# Fitting a helical minibinder to the probable lipoprotein NlpC

The starting design is a minibinder of 67 residues that lays its three helices against a mostly loop-built surface of the probable lipoprotein NlpC from Oceanospirillaceae. Every structure and outcome here comes from computational prediction, and none has been measured.

Target sequence: MKIQNICENANLFFYRSLSIVIVSGLLSGCVSNQPYHNPLVDRAYVPVKNQLQAHYSKWNGTPYKFGGASRQGVDCSAFVLMTYRDLFNVNLPRTTKAQARSGPEIPRQSVRPGDLVLFKTSMFNRHVGIYVGSEQFIHVSSSKGVTQSRLDNSYWSAKYWKAVRPSNLLLQ

Starting binder: MFEKLQWAFEELPHLRPQHRREVIRKVTRIIRRYRELMARGITPEEQDALEDMMDEVKLLTLRALRQ

A model of the two together, with the target as the first chain:
Amino acid sequence: MKIQNICENANLFFYRSLSIVIVSGLLSGCVSNQPYHNPLVDRAYVPVKNQLQAHYSKWNGTPYKFGGASRQGVDCSAFVLMTYRDLFNVNLPRTTKAQARSGPEIPRQSVRPGDLVLFKTSMFNRHVGIYVGSEQFIHVSSSKGVTQSRLDNSYWSAKYWKAVRPSNLLLQ
Amino acid sequence: MFEKLQWAFEELPHLRPQHRREVIRKVTRIIRRYRELMARGITPEEQDALEDMMDEVKLLTLRALRQ
């Protein structure tokens, strides 16, 4: 066998090895970090999304008030608590830190309408909102009051901490 | 800097004297603990405990405002 044929076979082996690694990486990627976009599950969440959108329409523009729990002024964790109580008959804890432990952690790419999205806005300040689909969440901004924002916005992306699912909203 | 502590201080005039003293005592303890920990480098576990103390102040102040 000539040296030329050995070099060509070596290149073919490298190509096969690279292909095997790519395929193996794809299979490993499907295990836990892949988005779970089951169309039947997406359709099942449409009522939850619609309830959250209607709720947001009633609350939009409610001013921020730290410690507040009313339509005259509300903070982020109170808005989440009241939304879950009023829409889903689920009692969540009063503070953001306690809400961050109110259910299993959900991978960012697998969030569904109703999931809590949590942020570290400073060393000791935490923030919470409710995911409503399409990379959007509703929350209480200190400057805007109750508002809708995007997870892929640079500010919120940089502050993102985790998501949690407090309840199986498909069983309501 | 500490939104929960600043808020609790702003609410002091609305609390009964007994509750006011308790909130002041707890906020002072948190500030002292923070200074101690930051002087030597705070661990994640110590930060978590300090955040629990701040949550306790928020909940205490909310409850006291209802009385």

Binder helix 3 supplies most of the interface, running from target M123 and F124, past the basic K97 and R126, to T95 and R94. Helix 1 covers target Y64, F66 and G67, while helix 2 helps enclose M123 and F124. Each candidate is made from, and compared with, the best design so far, called the baseline. Substitutions are always in the binder and carry forward only when a candidate ranks higher.

## The aromatic loops and their basic neighbors

What does W7->F do in helix 1? The candidate ranks worse. Both rings rest against target F66 and G67, but only tryptophan has the ring NH that donates a hydrogen bond to the F66 backbone. Losing that bond may be the cost, although contacts also shift elsewhere, with binder M1 replacing F2 against target F124.

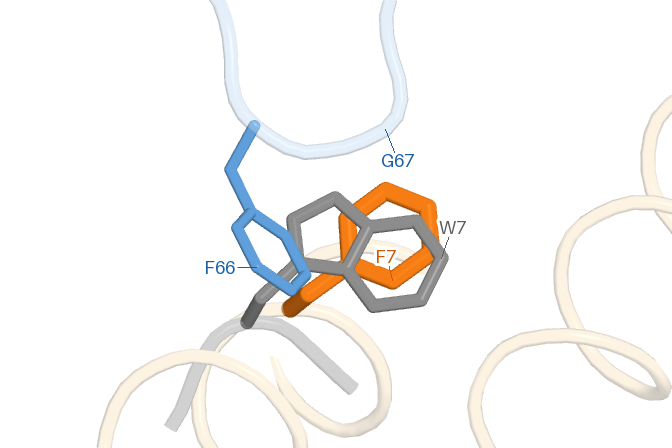
W7->F beside target F66 and G67, with the old side chain gray, the new one orange and target residues blue. The close-ups each come from a single predicted structure, whose polar contacts are dashed; the discussion ignores those that don't recur across predictions.

How does D52->Y in helix 3 fare? It gives a poorer predicted binder. Aspartate forms a salt bridge with target K97, which neutral tyrosine cannot do. The binder adopts a different pose, where Y52 meets target K144, Y155 and W156 and hydrogen-bonds to S149. The charge pair may help fix the original placement.

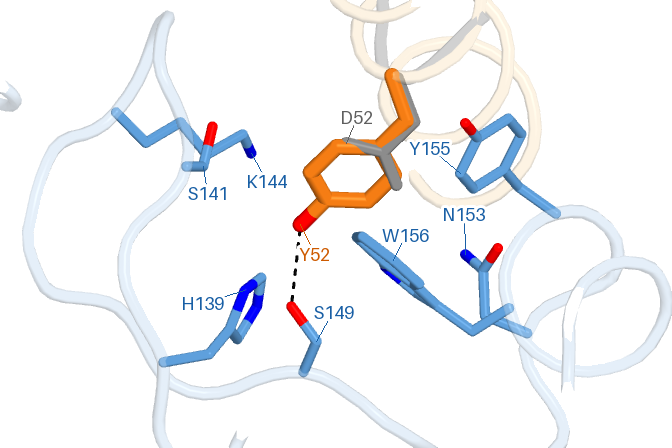
D52->Y with the old binder laid onto the new pose, near target K144, S149, Y155 and W156.

What follows from L50->D in the same helix? The design ranks far lower, and no reliable complex emerges. Leucine belongs to the nonpolar lining around target F124. Aspartate probably suits that spot poorly because burying a charge against a phenyl ring strips away water without offering a partner.

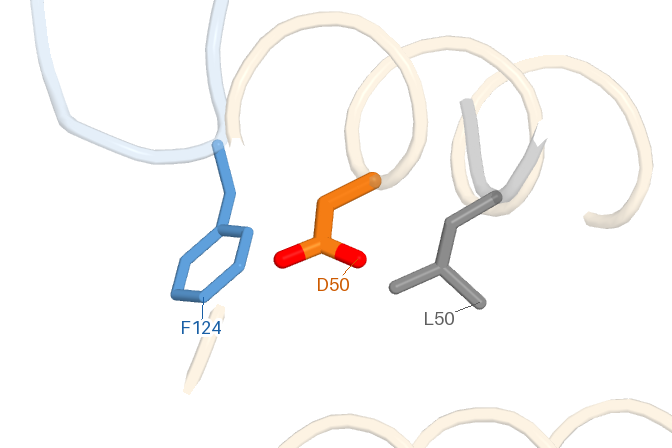
L50->D next to target F124.

Where does D48->W, early in helix 3, rank? It ranks below the baseline. Tryptophan lies against target K97, R101 and W161, with a backbone hydrogen bond to K97, but the aspartate's salt bridge to K97 is gone. The broader contact apparently does not make up for it.

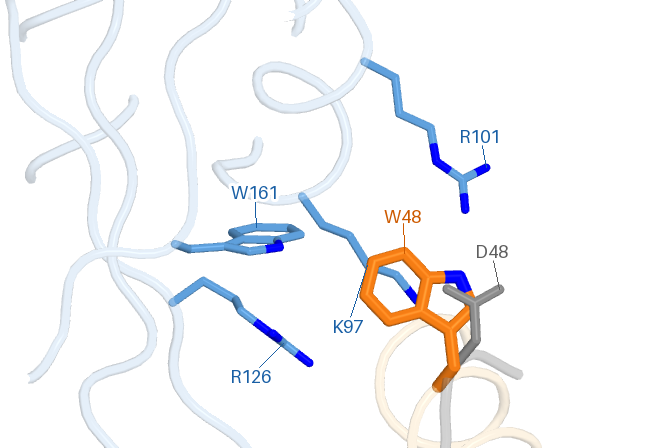
D48->W among target K97, R101, R126 and W161.

One turn along, what is the effect of E51->H? It is predicted to weaken binding greatly, leaving the binder's placement uncertain. Glutamate rests against target K97 and F124 while pairing its charge with R126. Histidine is neutral or positive, so the missing salt bridge is a likely cause.

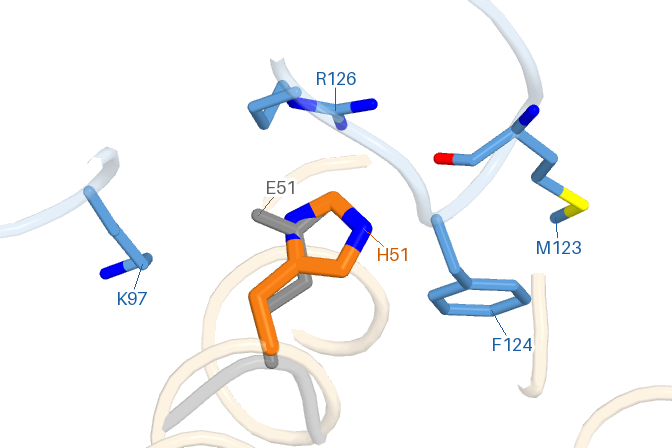
E51->H laid onto the earlier pose, with target K97, M123, F124 and R126.

Back in helix 1, how does W7->V compare? This candidate ranks far worse and cannot be placed with confidence. Valine lacks tryptophan's hydrogen-bond donor and is probably too short to cover target F66 and G67. The milder loss with phenylalanine suggests that a broad ring matters here in its own right.

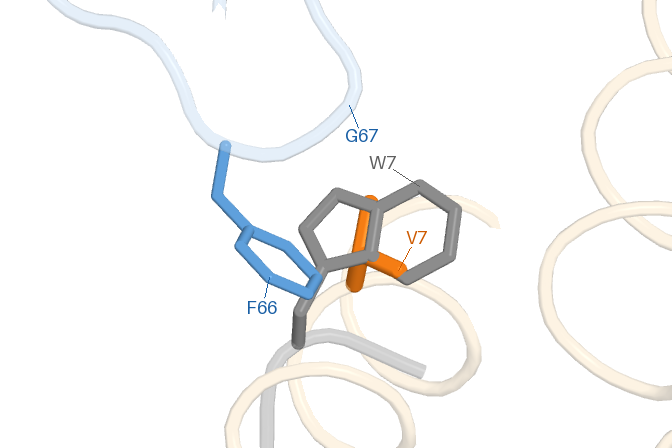
W7->V beside target F66 and G67.

What happens when E3->V, I42->W and L50->G come together? The result is a far poorer predicted binder with no dependable pose. In the baseline, E3 hydrogen-bonds to target Y64 and touches F66, the loop residue I42 only grazes target M123 and F124, and L50 lies against F124. Glycine removes that nonpolar side chain and tends to destabilize helices, but no single substitution can be blamed.

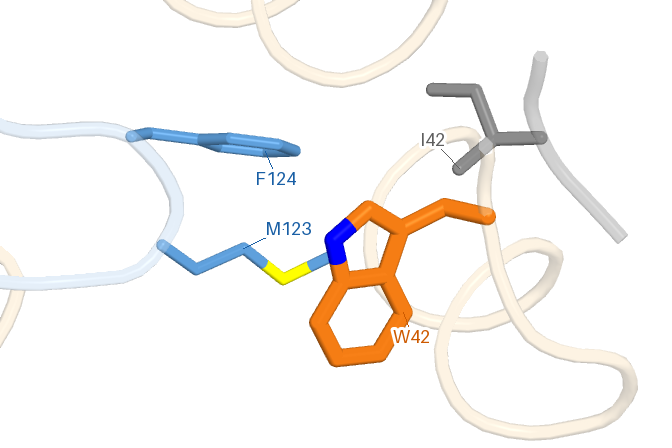
I42->W near target M123 and F124.

How does L62->R, late in helix 3, turn out? It ranks much lower, without a convincing bound arrangement. Leucine sits against target G67 and R94. Arginine would bring a positive charge close to R94, and either repulsion or its greater length could be the difficulty.

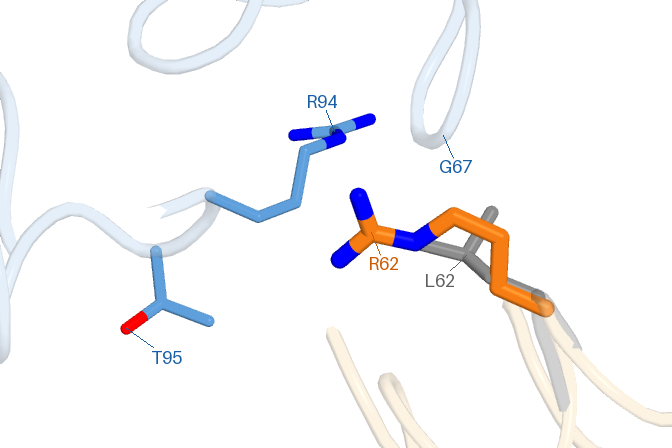
L62->R laid onto the earlier pose, with target G67, R94 and T95.

## Around target F124 and K97

What comes of K4->R in helix 1? The candidate ranks better and becomes the baseline. Arginine keeps lysine's contact with target F66 and adds a hydrogen bond to the backbone of F124. Its longer reach and guanidinium group plausibly let it link these separate target loops while keeping the same charge.

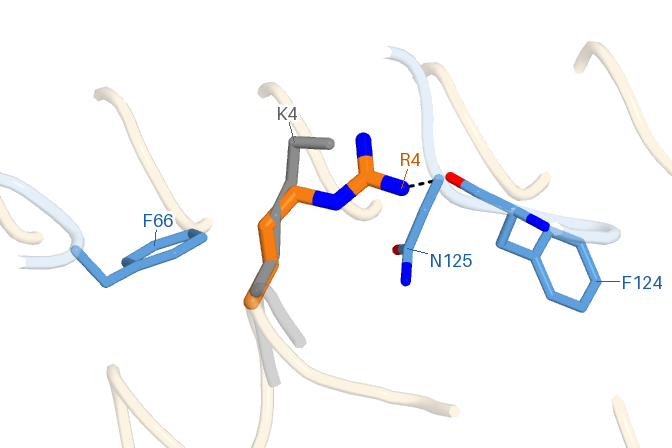
K4->R with target F66, F124 and N125.

How does the design respond to D48->Q in helix 3? It ranks far worse, and the prediction offers no trustworthy pose. Glutamine can hydrogen-bond but cannot replace the salt bridge to target K97. Together with the tryptophan result, this points to a need for negative charge, though the contacts do not explain why glutamine costs more.

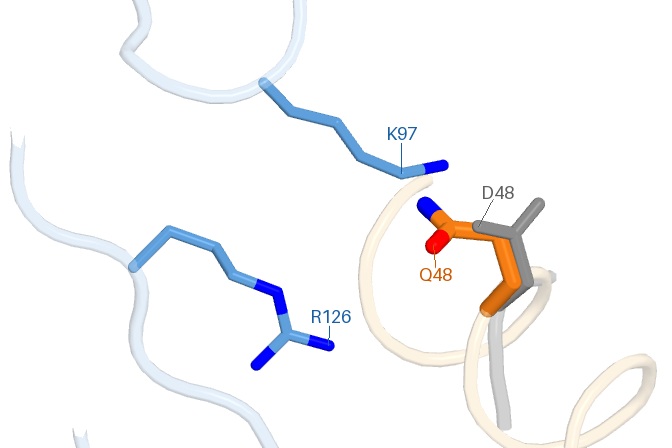
D48->Q laid onto the earlier pose, with target K97 and R126.

What about F2->D, in the loop before helix 1? It is predicted to strengthen binding, and D2 joins R4 in the baseline. Phenylalanine leans on target F124, whereas aspartate only skims F124 and N125. The contacts alone do not explain the gain, although an acid near the start of a helix can stabilize it.

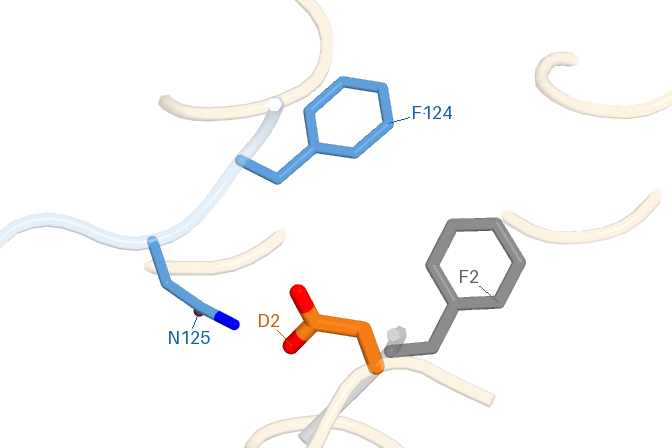
F2->D near target F124 and N125.

## The F66 loop and the ends of helix 3

Where do E3->Q, W7->F and H14->N, all in helix 1, leave the design? It ranks about the same, so the baseline stands. Q3 preserves the hydrogen bond to target Y64 and the contact with F66, F7 still covers F66 and G67, and position 14 makes no lasting contact either way. W7 no longer hydrogen-bonds to the target in this baseline, which may be why phenylalanine is now tolerated.

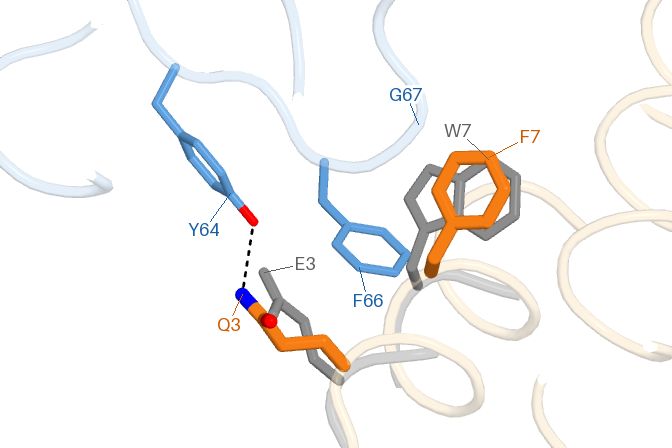
E3->Q and W7->F beside target Y64, F66 and G67.

What does Q47->N do near the start of helix 3? It makes a far poorer predicted binder. Asparagine keeps the hydrogen bond to the backbone of target M123 and still touches F124, but it no longer nestles against M123. With the amide unchanged, glutamine's extra methylene seems to matter for the fit.

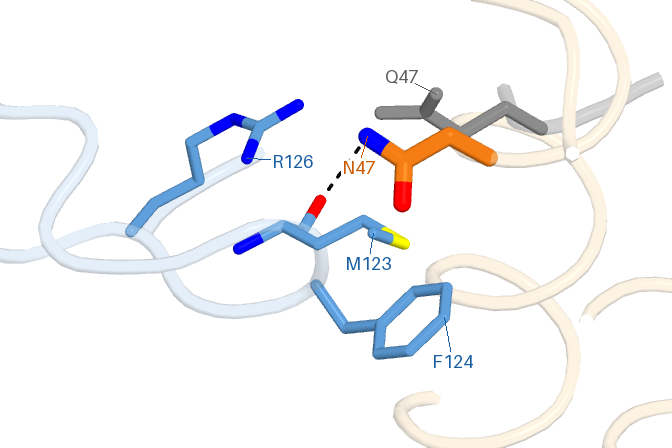
Q47->N with target M123, F124 and R126.

How do R4->Y, Q47->F and L62->W perform as a set? They rank far lower. Y4 still touches target F66 but loses arginine's hydrogen bonds to N125 and the F124 backbone. F47 keeps target F124 but gives up M123, and W62 trades G67 for A69 while staying on R94. Binder Y34, M38 and L50 also lose their hold on the M123 and F124 loop. The added rings may disturb the overall seating, but their separate effects are unknown.

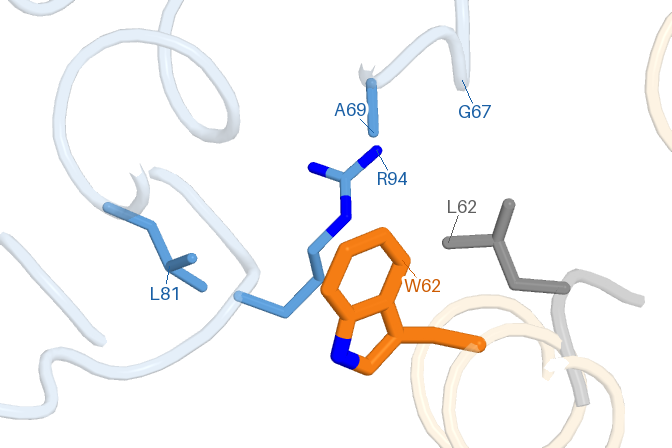
L62->W among target G67, A69, L81 and R94.

And what of L62->F by itself? It is predicted to weaken binding sharply, and the pose becomes unreliable. Phenylalanine is uncharged, so repulsion cannot account for both this result and that of arginine. The space beside target G67 and R94 more likely suits leucine's size and shape.

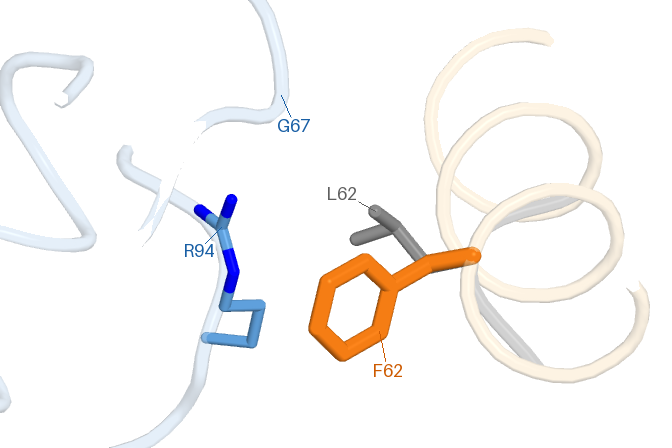
L62->F beside target G67 and R94.

What results from combining E3->Q, W7->F and K58->F? The candidate ranks higher, and all three substitutions enter the baseline. Q3 and F7 keep their predecessors' contacts. In helix 3, K58 touches target F66 and forms a salt bridge with D75, but lies near the like-charged R94. F58 gives up the bridge, avoids that repulsion and fits against target F66, G67, R94 and T95, while binder L62 loses touch with G67. The earlier tie involving Q3 and F7 points toward F58 as the source of the gain, though that candidate also carried H14->N, so the comparison is imperfect.

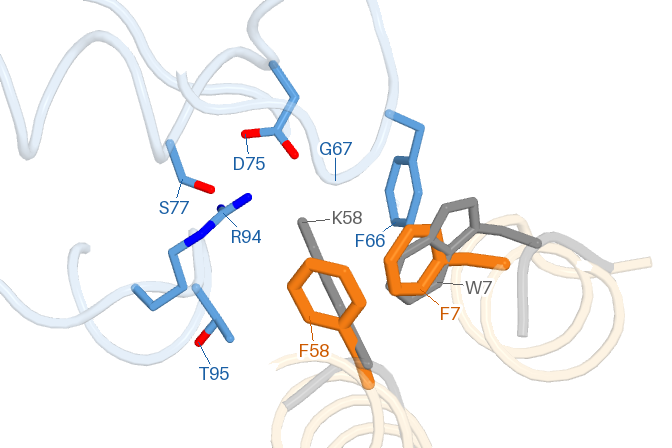
K58->F and W7->F with target F66, G67, D75, R94 and T95.

## The binder's amino terminus

How does D2->Y compare with the baseline? It ranks far worse. Tyrosine settles against target F124, which aspartate scarcely reaches. Both aromatic residues tried here make that contact and both rank below aspartate, so a ring at this position seems unhelpful, for reasons the contacts do not reveal.

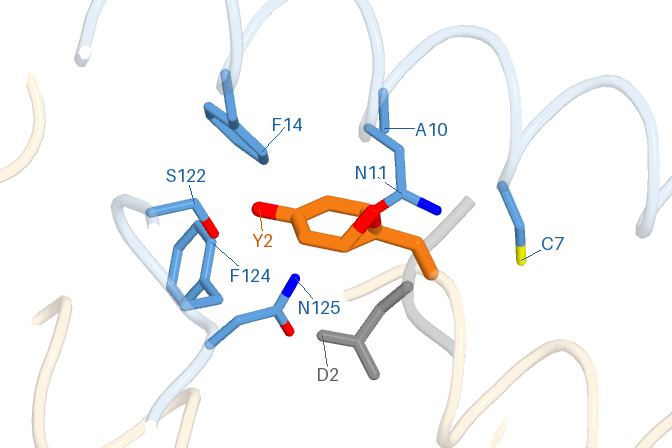
D2->Y with the old binder laid onto the new pose, showing target residues including S122, F124 and N125.

What is the effect of Q3->M in helix 1? The ranking is essentially unchanged, and glutamine stays. Methionine keeps the contact with target F66 but drops the hydrogen bond to Y64. That bond may contribute little, or methionine's nonpolar surface may offset its loss.

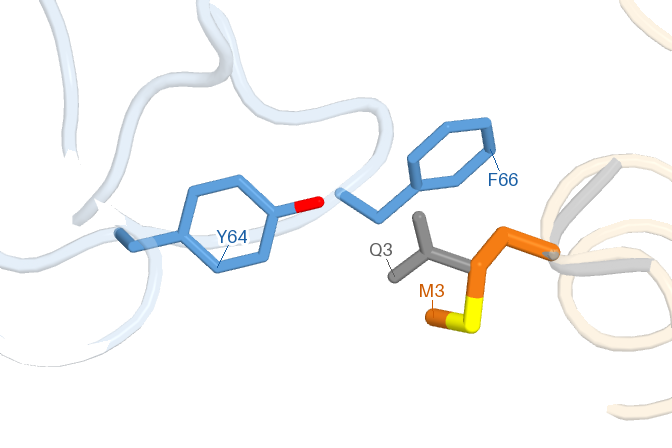
Q3->M beside target Y64 and F66.

## The whole interface

The best design carries F2->D, E3->Q, K4->R, W7->F and K58->F. It ranks far better than the start, and its interface is predicted with confidence.

Final binder: MDQRLQFAFEELPHLRPQHRREVIRKVTRIIRRYRELMARGITPEEQDALEDMMDEVFLLTLRALRQ

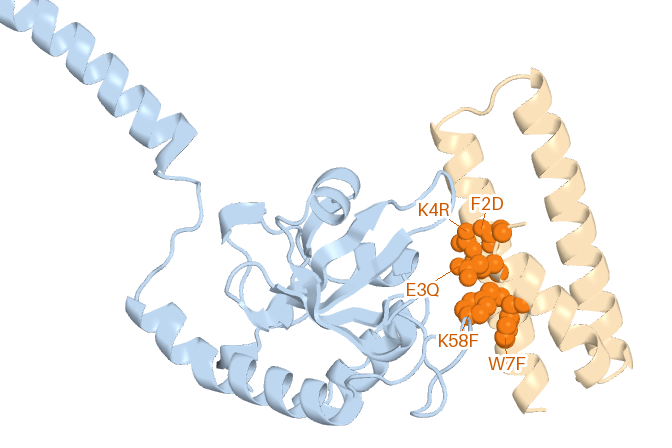
The final complex, with the target pale blue, the binder pale orange and side chains that differ from the start as orange spheres.

The predictions favor a binder that surrounds target M123 and F124 with the largely nonpolar Y34, M38, L50 and M54, while Q47 and R4 reach that loop's backbone with long hydrogen-bonding side chains. They also favor acids at binder positions 48, 51 and 52, facing target K97 and R126.

Over target F66 and G67, the preferred design has aromatic rings at binder positions 7 and 58, with either glutamine or methionine at position 3. Leucine at 62 suits target R94, and aspartate is preferred at 2. Binder D55 and L59 contact target T95, though like Y34, M38 and M54 they are never varied.

The predictions disfavor removing the acids that face K97, putting a charge at 50, shortening Q47, shrinking position 7 to valine, enlarging L62 or placing a ring at 2.